The target was [ribosomal protein bS18]-alanine N-acetyltransferase, a bacterial enzyme that acetylates the amino terminus of a ribosomal protein. The site spread across strands, helices and loops, offering a mix of aromatic, aliphatic and charged side chains.

Target sequence: MLIKPLTLSDIPALLAIETVANRYPWTDGVFKSCFGSQYFNFGLFDDDQLLGFYFGQFIAIESQLFNICVSAKVQGKGLGGKLLAHFITQSEQRNAAEAWLEVRASNQSAIHLYQKHGFIEAGCRPNYYSSATGKEDAIMMCLPLSFTN

Starting minibinder, 83 residues: SEELLREFRRAFLRRVAEVYEENRDWIAEYEPTITITYEDGRIKGKLFLIAKDPDKADYDYLLVGVVDEQGEFRYYFKQKPRR

A model of the two together, with the target as the first chain:
């Protein structure tokens, strides 16, 4: 298994994973819009088959985790943790002072994964996400990244 | 210092006004939140533009302002896809 940079040609595979794993999936257009010099987007591959991915962005002194997803076929094998650890390493290499994400308040497994890697709850955005019953809060989480160079 | 923070605040709010003028055809569909912080000698401004109707928008928007190592004010206006 290798973690490699994503390209635009990966979008059909990204959509296939995203639409199964996420009730409110990113569209083709959103994926396309997240390629550019400030993005760092990586996929986990097994013999050219995409198994999971993340989309990250570095702005000024912060990194942002916009999306992280593992194929339903291989969930429960710690691959989300491998992808998240890779995102953190890439953020450190860019000298980010902190990494940020938003997560649905109901997504306890993701929150637990983020906490396991040192993210702490830093705020809430009420009614930020659409849901089946209307709207749902986002939990804002932050990972301080200390570089003293 | 208090003087640098005051200067940055004025400059950041001026940049916010420019963003509103440059994007006047769509920005009214967004709810703004502005924060300006000063922590450990670091000044940072943020404008979050959160879609009033999240079902009809793929993005929120973020303006970030910082004071760089040379003391210059730097601004970044970016789309923020919603997960």
């Amino acid at each position: 298994m290798l973690i490699k940079p994503l390209t635009l040609s990966d979008i059909p595979a990204l959509l296939a994973i995203e639409t199964v794993a996420n009730r409110y999936p990113w569209t083709d257009g959103v994926f396309k819009s997240c390629f550019g010099s400030q993005y760092f987007n990586f996929g986990l591959f097994d013999d050219d088959q995409l198994l999971g991915f993340y989309f990250g962005q570095f702005i000024a002194i912060e990194s942002q985790l916009f999306n992280i997803c593992v194929s339903a076929k291989v969930q429960g094998k710690g691959l989300g943790g491998k992808l998240l650890a890779h995102f953190i390493t890439q953020s450190e290499q860019r000298n980010a002072a902190e990494a940020w994400l938003e997560v649905r308040a109901s997504n306890q497994s993701a929150i637990h994964l983020y906490q396991k890697h040192g993210f702490i709850e830093a705020g809430c955005r009420p009614n930020y996400y659409s849901s089946a019953t209307g709207k749902e809060d986002a939990i804002m989480m932050c990972l301080p990244l200390s570089f003293t160079n | 210092s208090e003087e640098l923070l005051r200067e940055f605040r004025r400059a950041f709010l001026r940049r916010v006004a420019e963003v509103y003028e440059e994007n006047r055809d769509w920005i009214a569909e967004y709810e703004p939140t502005i924060t300006i912080t000063y922590e450990d000698g670091r000044i940072k401004g943020k404008l979050f533009l959160i879609a009033k109707d999240p079902d009809k928008a793929d993005y929120d928007y973020l303006l970030v302002g910082v004071v760089d190592e040379q003391g210059e004010f730097r601004y970044y206006f970016k789309q923020k896809p919603r997960r």

All structures and binding effects here were computed, not measured, and each outcome reflects how a model judged the predicted interface. Each round mutated the parent, meaning the best binder so far, and its mutations were carried forward only if the variant ranked higher.

## Round 1: positions 44, 54, 55, 60

Asparagine in place of Lys44, aspartate in place of Pro54, glutamine in place of Asp55 and tryptophan in place of Asp60 were predicted to diminish binding sharply. No reliable pose emerged. Lys44 had formed salt bridges with target Glu62 and Glu98, which neutral asparagine could not reproduce.

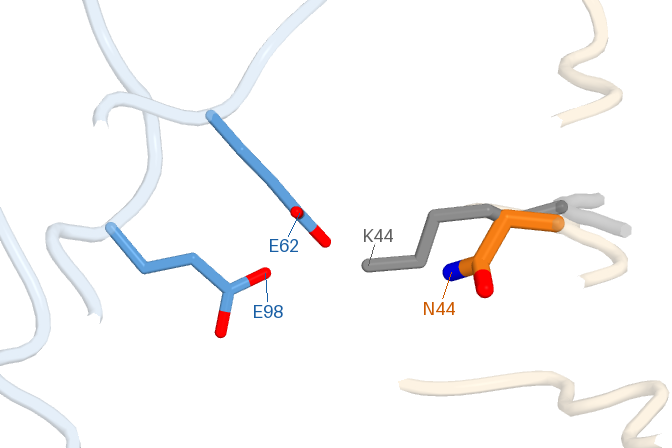
Asparagine (orange, new) in place of Lys44 (gray, old), with target Glu62 and Glu98 (blue). Only one of the repeated predictions is pictured each time, with dashes for its possible hydrogen bonds; a bond that most other predictions lack is treated as absent in the text.

## Round 2: positions 50, 55, 79

Phenylalanine in place of Ile50, alanine in place of Asp55 and leucine in place of Gln79 gave a predicted loss. The binder's placement was uncertain, but alanine could not keep Asp55's hydrogen bond to target Ser130, and phenylalanine may have disturbed the packing against target Tyr128.

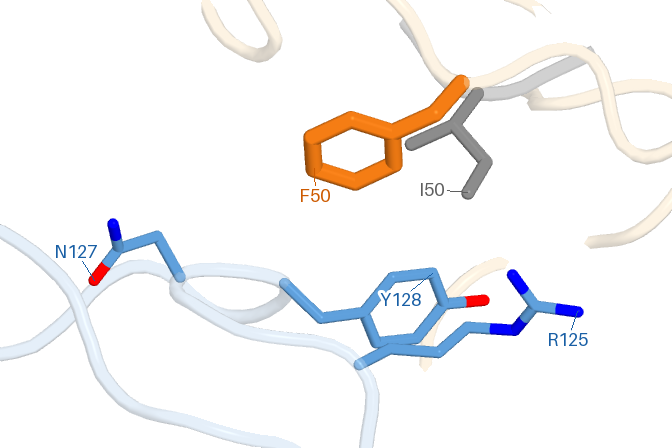
Phenylalanine in place of Ile50, with target Arg125 and Tyr128.

## Round 3: positions 44, 59, 60, 82

Methionine in place of Lys44, glutamate in place of Tyr59 and serines in place of Asp60 and Arg82 were expected to reduce affinity greatly. The complex could not be modelled confidently. Possible costs included Lys44's charge and the Tyr59 ring, which had covered target Val30 and Ser33.

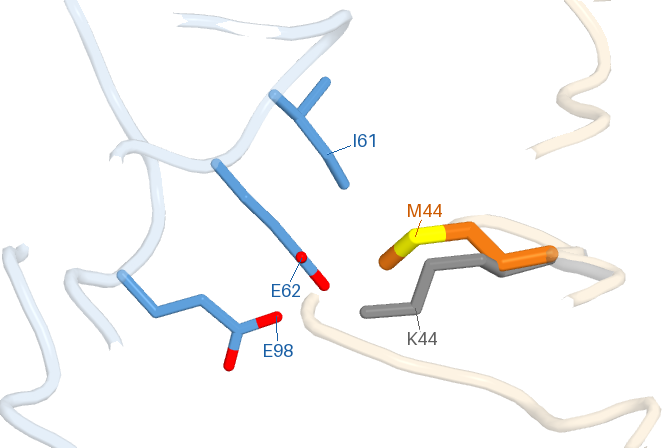
Methionine in place of Lys44, overlaid on the parent's pose, with target Glu62 and Glu98.

## Round 4: positions 52, 81, 83

Aspartate in place of Lys52, tyrosine in place of Pro81 and leucine in place of Arg83 were predicted to diminish binding, with no dependable pose. Tyrosine may have fitted poorly where proline had nestled against target Trp26, Cys34 and Phe66. Leucine's side chain could not replace Arg83's hydrogen bonds to target Asn67 and Ile68.

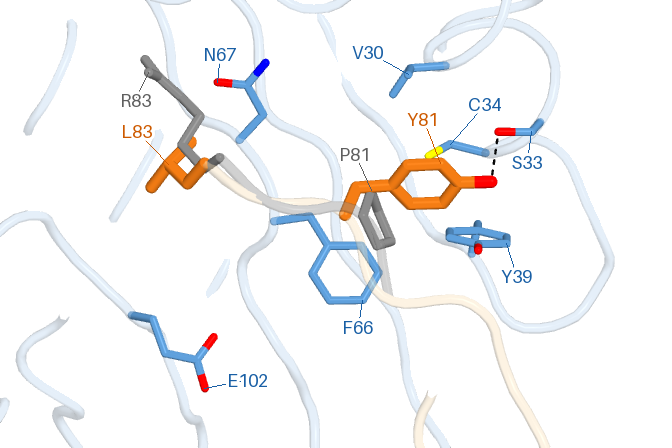
Leucine in place of Arg83 and tyrosine in place of Pro81, with target Cys34, Phe66 and Asn67.

## Round 5: positions 48, 78, 80

Tyrosine in place of Phe48, valine in place of Lys78 and arginine in place of Lys80 were predicted to boost binding greatly, and this variant became the parent. Tyr48 still lay against target Arg125. Val78, a residue well suited to strands, kept target Ile59 but gave up a hydrogen bond to target Gln38. Arg80 retained lysine's contacts with target Gln64, Phe66 and Glu102, despite sitting near the like-charged target Arg125. Its broader charged group may have suited that glutamate, but such similar contacts did not clearly explain the gain.

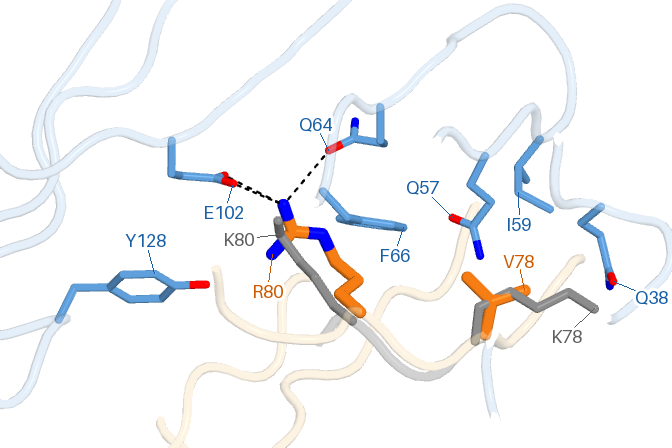
Arginine in place of Lys80 and valine in place of Lys78, with target Ile59, Gln64 and Glu102.

## Round 6: positions 2, 46, 48

Arginines in place of Glu2 and Lys46, with glutamate in place of Tyr48, left predicted binding essentially unchanged, so the parent stayed. Arg46 preserved the salt bridge to target Glu62, while Glu48 traded packing against target Arg125 for a salt bridge, apparently a workable alternative. Position 2 remained off the interface.

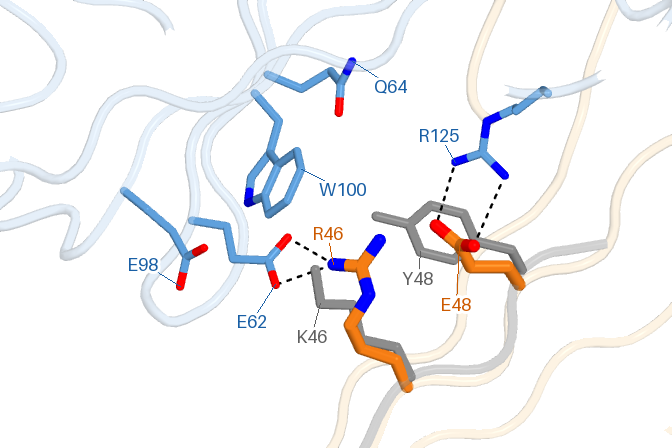
Arginine in place of Lys46 and glutamate in place of Tyr48, with target Glu62 and Arg125.

## Round 7: positions 58, 81, 82

Threonine in place of Asp58, alanine in place of Pro81 and valine in place of Arg82 were expected to reduce affinity. Ala81 reached target Trp26 but no longer Cys34 or Phe66, and Thr58 only grazed target Val30. Val82 kept the backbone hydrogen bond to target Trp26, leaving thinner packing at the other positions a plausible cause.

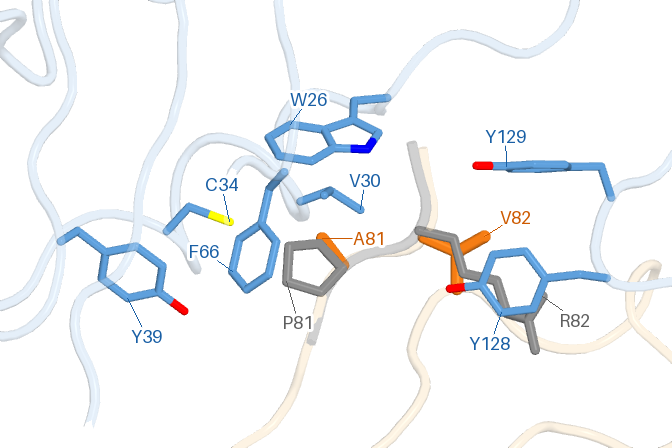
Alanine in place of Pro81 and valine in place of Arg82, with target Trp26, Cys34 and Phe66.

## Round 8: positions 42, 78, 83

Asparagine in place of Arg42, leucine in place of Val78 and valine in place of Arg83 brought a predicted loss. All three still touched the target, but binder Tyr76 lost target Ala60 and binder Pro81 lost target Cys34, suggesting that the binder's last strand sat less snugly.

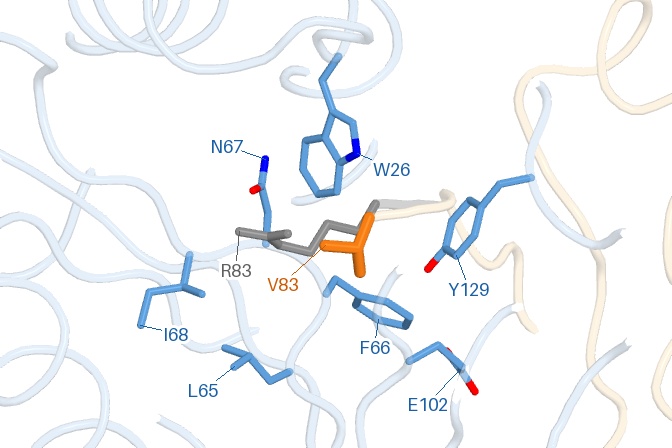
Valine in place of Arg83, with target Phe66 and Asn67.

## Round 9: positions 39, 82, 83

Tyrosine in place of Glu39, tryptophan in place of Arg82 and threonine in place of Arg83 produced a large predicted loss and no trustworthy pose. Glu39 had lacked a steady partner, so suspicion fell on replacing the terminal arginines, which had engaged target Trp26, Tyr128, Phe66 and Asn67.

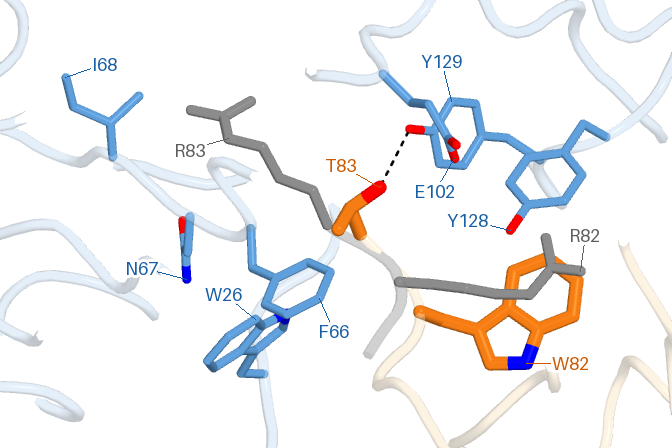
Threonine in place of Arg83 and tryptophan in place of Arg82, with target Trp26, Asn67 and Tyr128.

## Round 10: positions 60, 79, 80, 83

Methionine in place of Asp60, leucine in place of Gln79 and tyrosines in place of Arg80 and Arg83 were predicted to diminish binding severely. The arrangement was unresolved, though the mutations removed the groups that had hydrogen-bonded to target Tyr128 and paired with target Glu102.

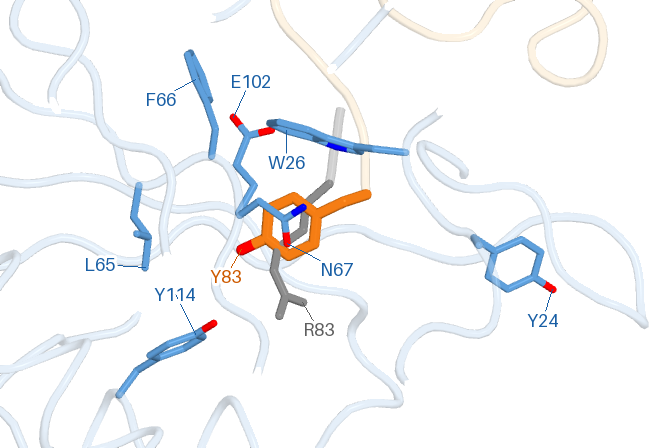
Tyrosine in place of Arg83, with target Phe66 and Asn67.

## Round 11: positions 39, 50, 58, 60

With aspartate in place of Glu39, valine in place of Ile50, tyrosine in place of Asp58 and lysine in place of Asp60, the predicted loss was large. No convincing pose was found. Ile50 and Asp60 had both met target Tyr128, so shortening one and reversing the other's charge may have unsettled that patch.

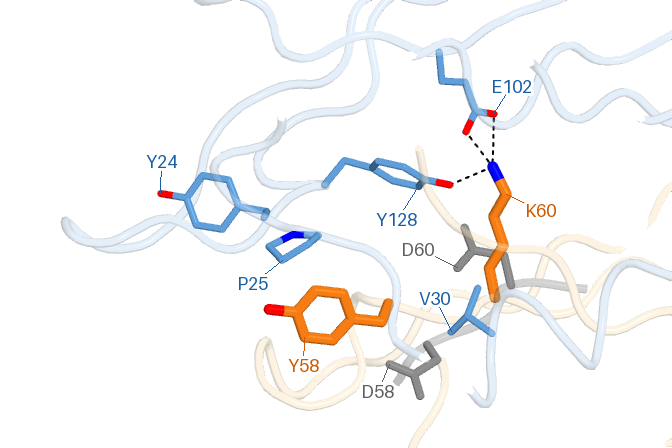
Lysine in place of Asp60 and tyrosine in place of Asp58, with target Val30 and Tyr128.

## Round 12: positions 44, 46, 58, 67

Arginine in place of Lys44, tyrosine in place of Lys46, glycine in place of Asp58 and leucine in place of Val67 were expected to reduce affinity sharply. Arg44 kept lysine's salt bridges, but Tyr46 offered target Glu62 a hydrogen bond instead of a countercharge, and Gly58 lost target Val30. Either change could have contributed.

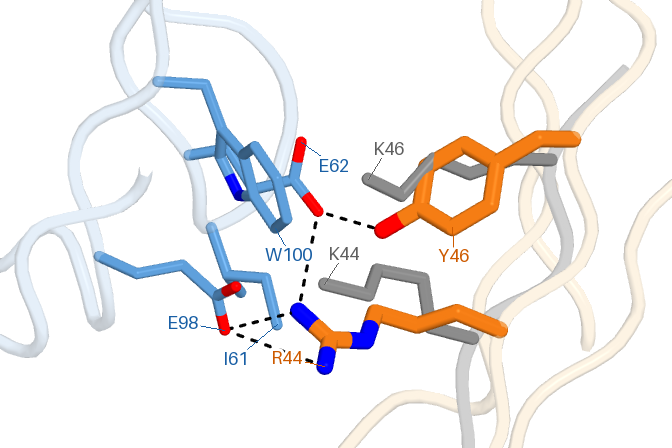
Arginine in place of Lys44 and tyrosine in place of Lys46, with target Glu62 and Glu98.

## Round 13: positions 44, 50, 81

Arginine in place of Lys44, tryptophan in place of Ile50 and methionine in place of Pro81 gave a predicted loss. Trp50 added contacts with target Glu102 and Met140, and Met81 with target Tyr39. However, binder Pro54, Tyr59 and Arg80 lost their packing against target Lys135, Val30 and Phe66, respectively. The extra bulk may have displaced its neighbours.

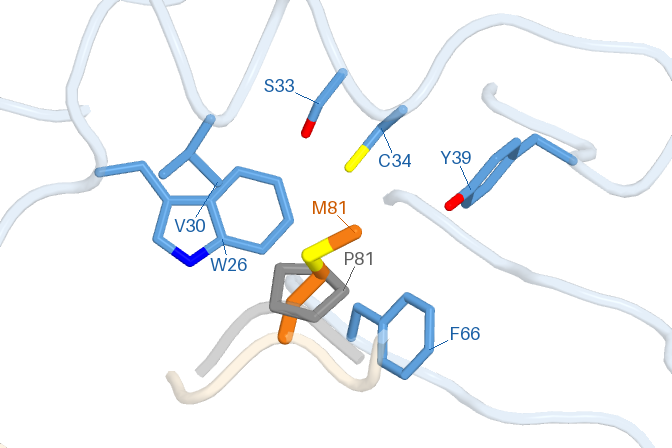
Methionine in place of Pro81, with target Trp26, Cys34, Tyr39 and Phe66.

## Round 14: positions 54, 80, 81

Leucine in place of Pro54, isoleucine in place of Arg80 and tyrosine in place of Pro81 were predicted to diminish binding greatly. The binder could not be placed reliably. Isoleucine lacked arginine's means of bonding to target Gln64 and Glu102, and tyrosine may again have been too bulky at 81.

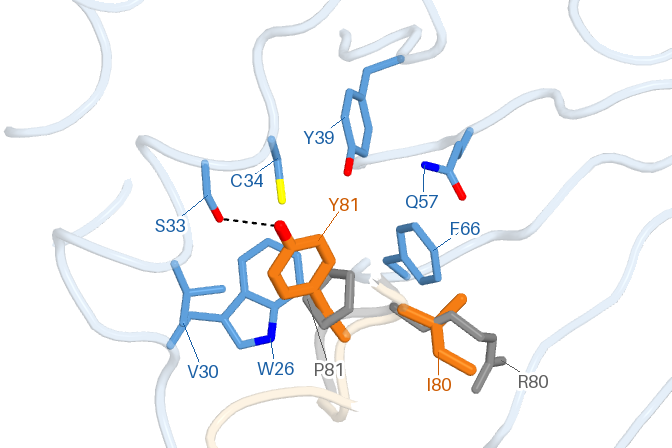
Tyrosine in place of Pro81 and isoleucine in place of Arg80, with target Trp26, Cys34 and Phe66.

## Round 15: positions 44, 46, 50, 80

Arginine in place of Lys44, methionine in place of Lys46, threonine in place of Ile50 and alanine in place of Arg80 led to a large predicted loss. Met46 only brushed target Glu62, Ala80 kept just target Phe66, and Arg44 missed target Glu98. The vanished salt bridges probably outweighed Thr50's new hydrogen bond to target Arg125.

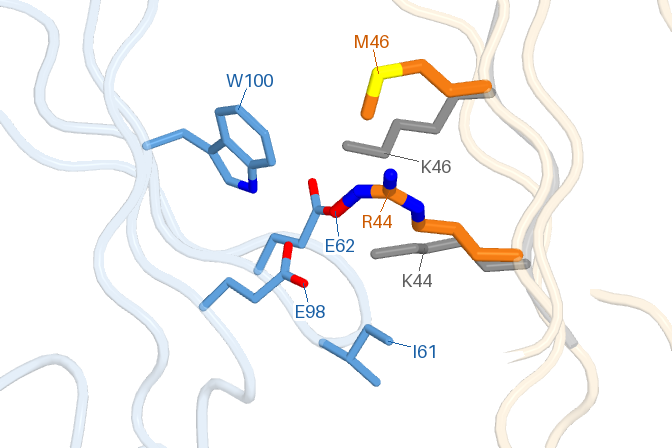
Arginine in place of Lys44 and methionine in place of Lys46, with target Glu62 and Glu98.

## Round 16: positions 46, 79, 80

Tyrosine in place of Lys46, arginine in place of Gln79 and lysine in place of Arg80 were expected to reduce affinity steeply, and the pose was uncertain. Lysine at 80 had made arginine's main contacts in the starting design, whereas Tyr46 could not form a salt bridge with target Glu62. The individual effects remained inseparable.

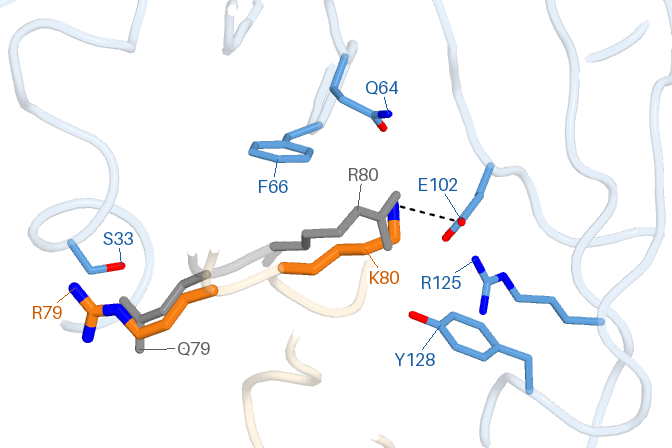
Lysine in place of Arg80 and arginine in place of Gln79, with target Gln64, Phe66 and Glu102.

## Round 17: positions 44, 54, 55, 64

Arginine in place of Lys44, alanine in place of Pro54, glutamate in place of Asp55 and phenylalanine in place of Val64 were expected to enhance affinity greatly, making this the new parent. Valine had reached only target Ile59, whereas the Phe64 ring also covered target Ala60 and Glu62. Arg44 retained the salt bridges, while Ala54 and Glu55 kept only faint contact with target Lys135 and Ser130. Broader packing at 64 was a plausible explanation, although no variant isolated it.

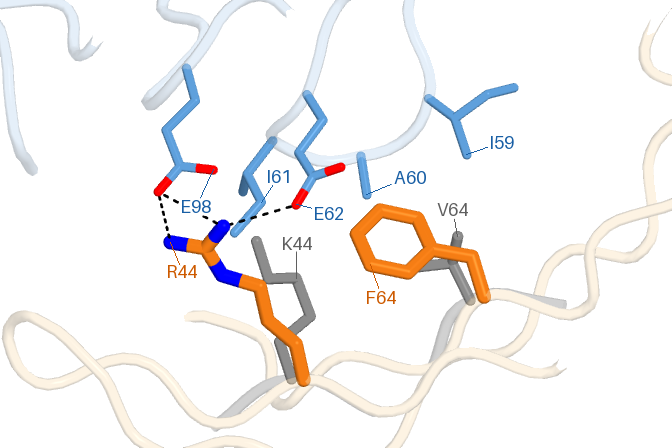
Arginine in place of Lys44 and phenylalanine in place of Val64, with target Ile59, Ala60, Glu62 and Glu98.

## Round 18: positions 46, 64, 83

Leucine in place of Lys46, isoleucine in place of Phe64 and tryptophan in place of Arg83 brought a large predicted loss. Leu46 let go of target Glu62, and Ile64 touched only target Ile59. Trp83 made new contacts but forfeited the parent's salt bridge to target Glu18. Lost charge pairing and narrower packing at 64 may both have mattered.

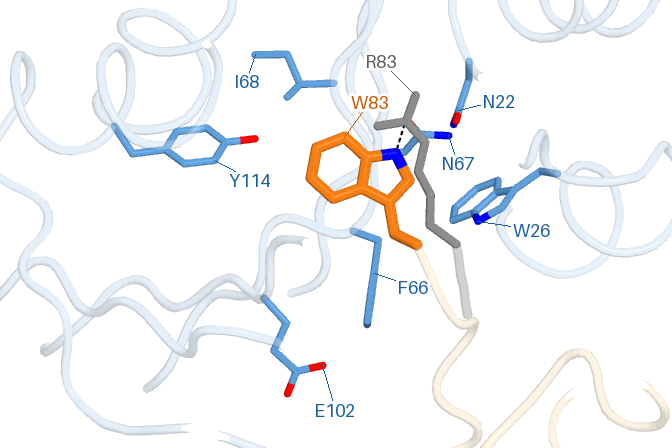
Tryptophan in place of Arg83, with target Phe66, Asn67 and Ile68.

## The resulting design

The best design came from round 17 and carried the mutations of rounds 5 and 17. Its interface was confidently modelled, with a large predicted gain over the start.

Final sequence: SEELLREFRRAFLRRVAEVYEENRDWIAEYEPTITITYEDGRIRGKLYLIAKDAEKADYDYLLFGVVDEQGEFRYYFVQRPRR

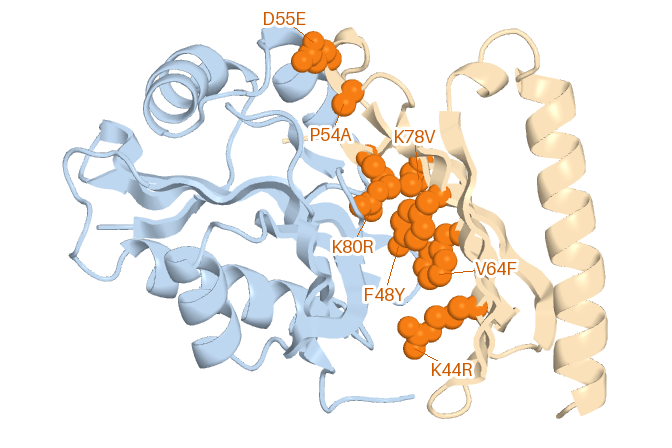
The final complex, with the target pale blue, the binder pale orange and side chains that differ from the start as orange spheres.

Because mutations came in groups, the preferences at single positions are inferences. The predictions favored positive binder side chains facing the target's glutamates: lysine or arginine at 44 and 46 for Glu62 and Glu98, arginine at 80 for Glu102, and arginine at 83 near Glu18 and Asn67.

They also favored well-fitted packing. Binder Phe64, Val66, Tyr76 and Val78 covered target Ile59 and Ala60, while compact Pro81 sat against target Trp26, Cys34 and Phe66. Binder Asp58 and Tyr59 met target Val30, and binder Ile50, Asp60 and Arg82 surrounded target Tyr128. Opposite target Arg125, position 48 accepted an aromatic ring or glutamate.

The changes to avoid, going by these predictions, were uncharged residues at binder positions 44, 46, 80 or 83, replacements for Asp60, Pro81 or Arg82, and extra bulk at 50, even where it added contacts.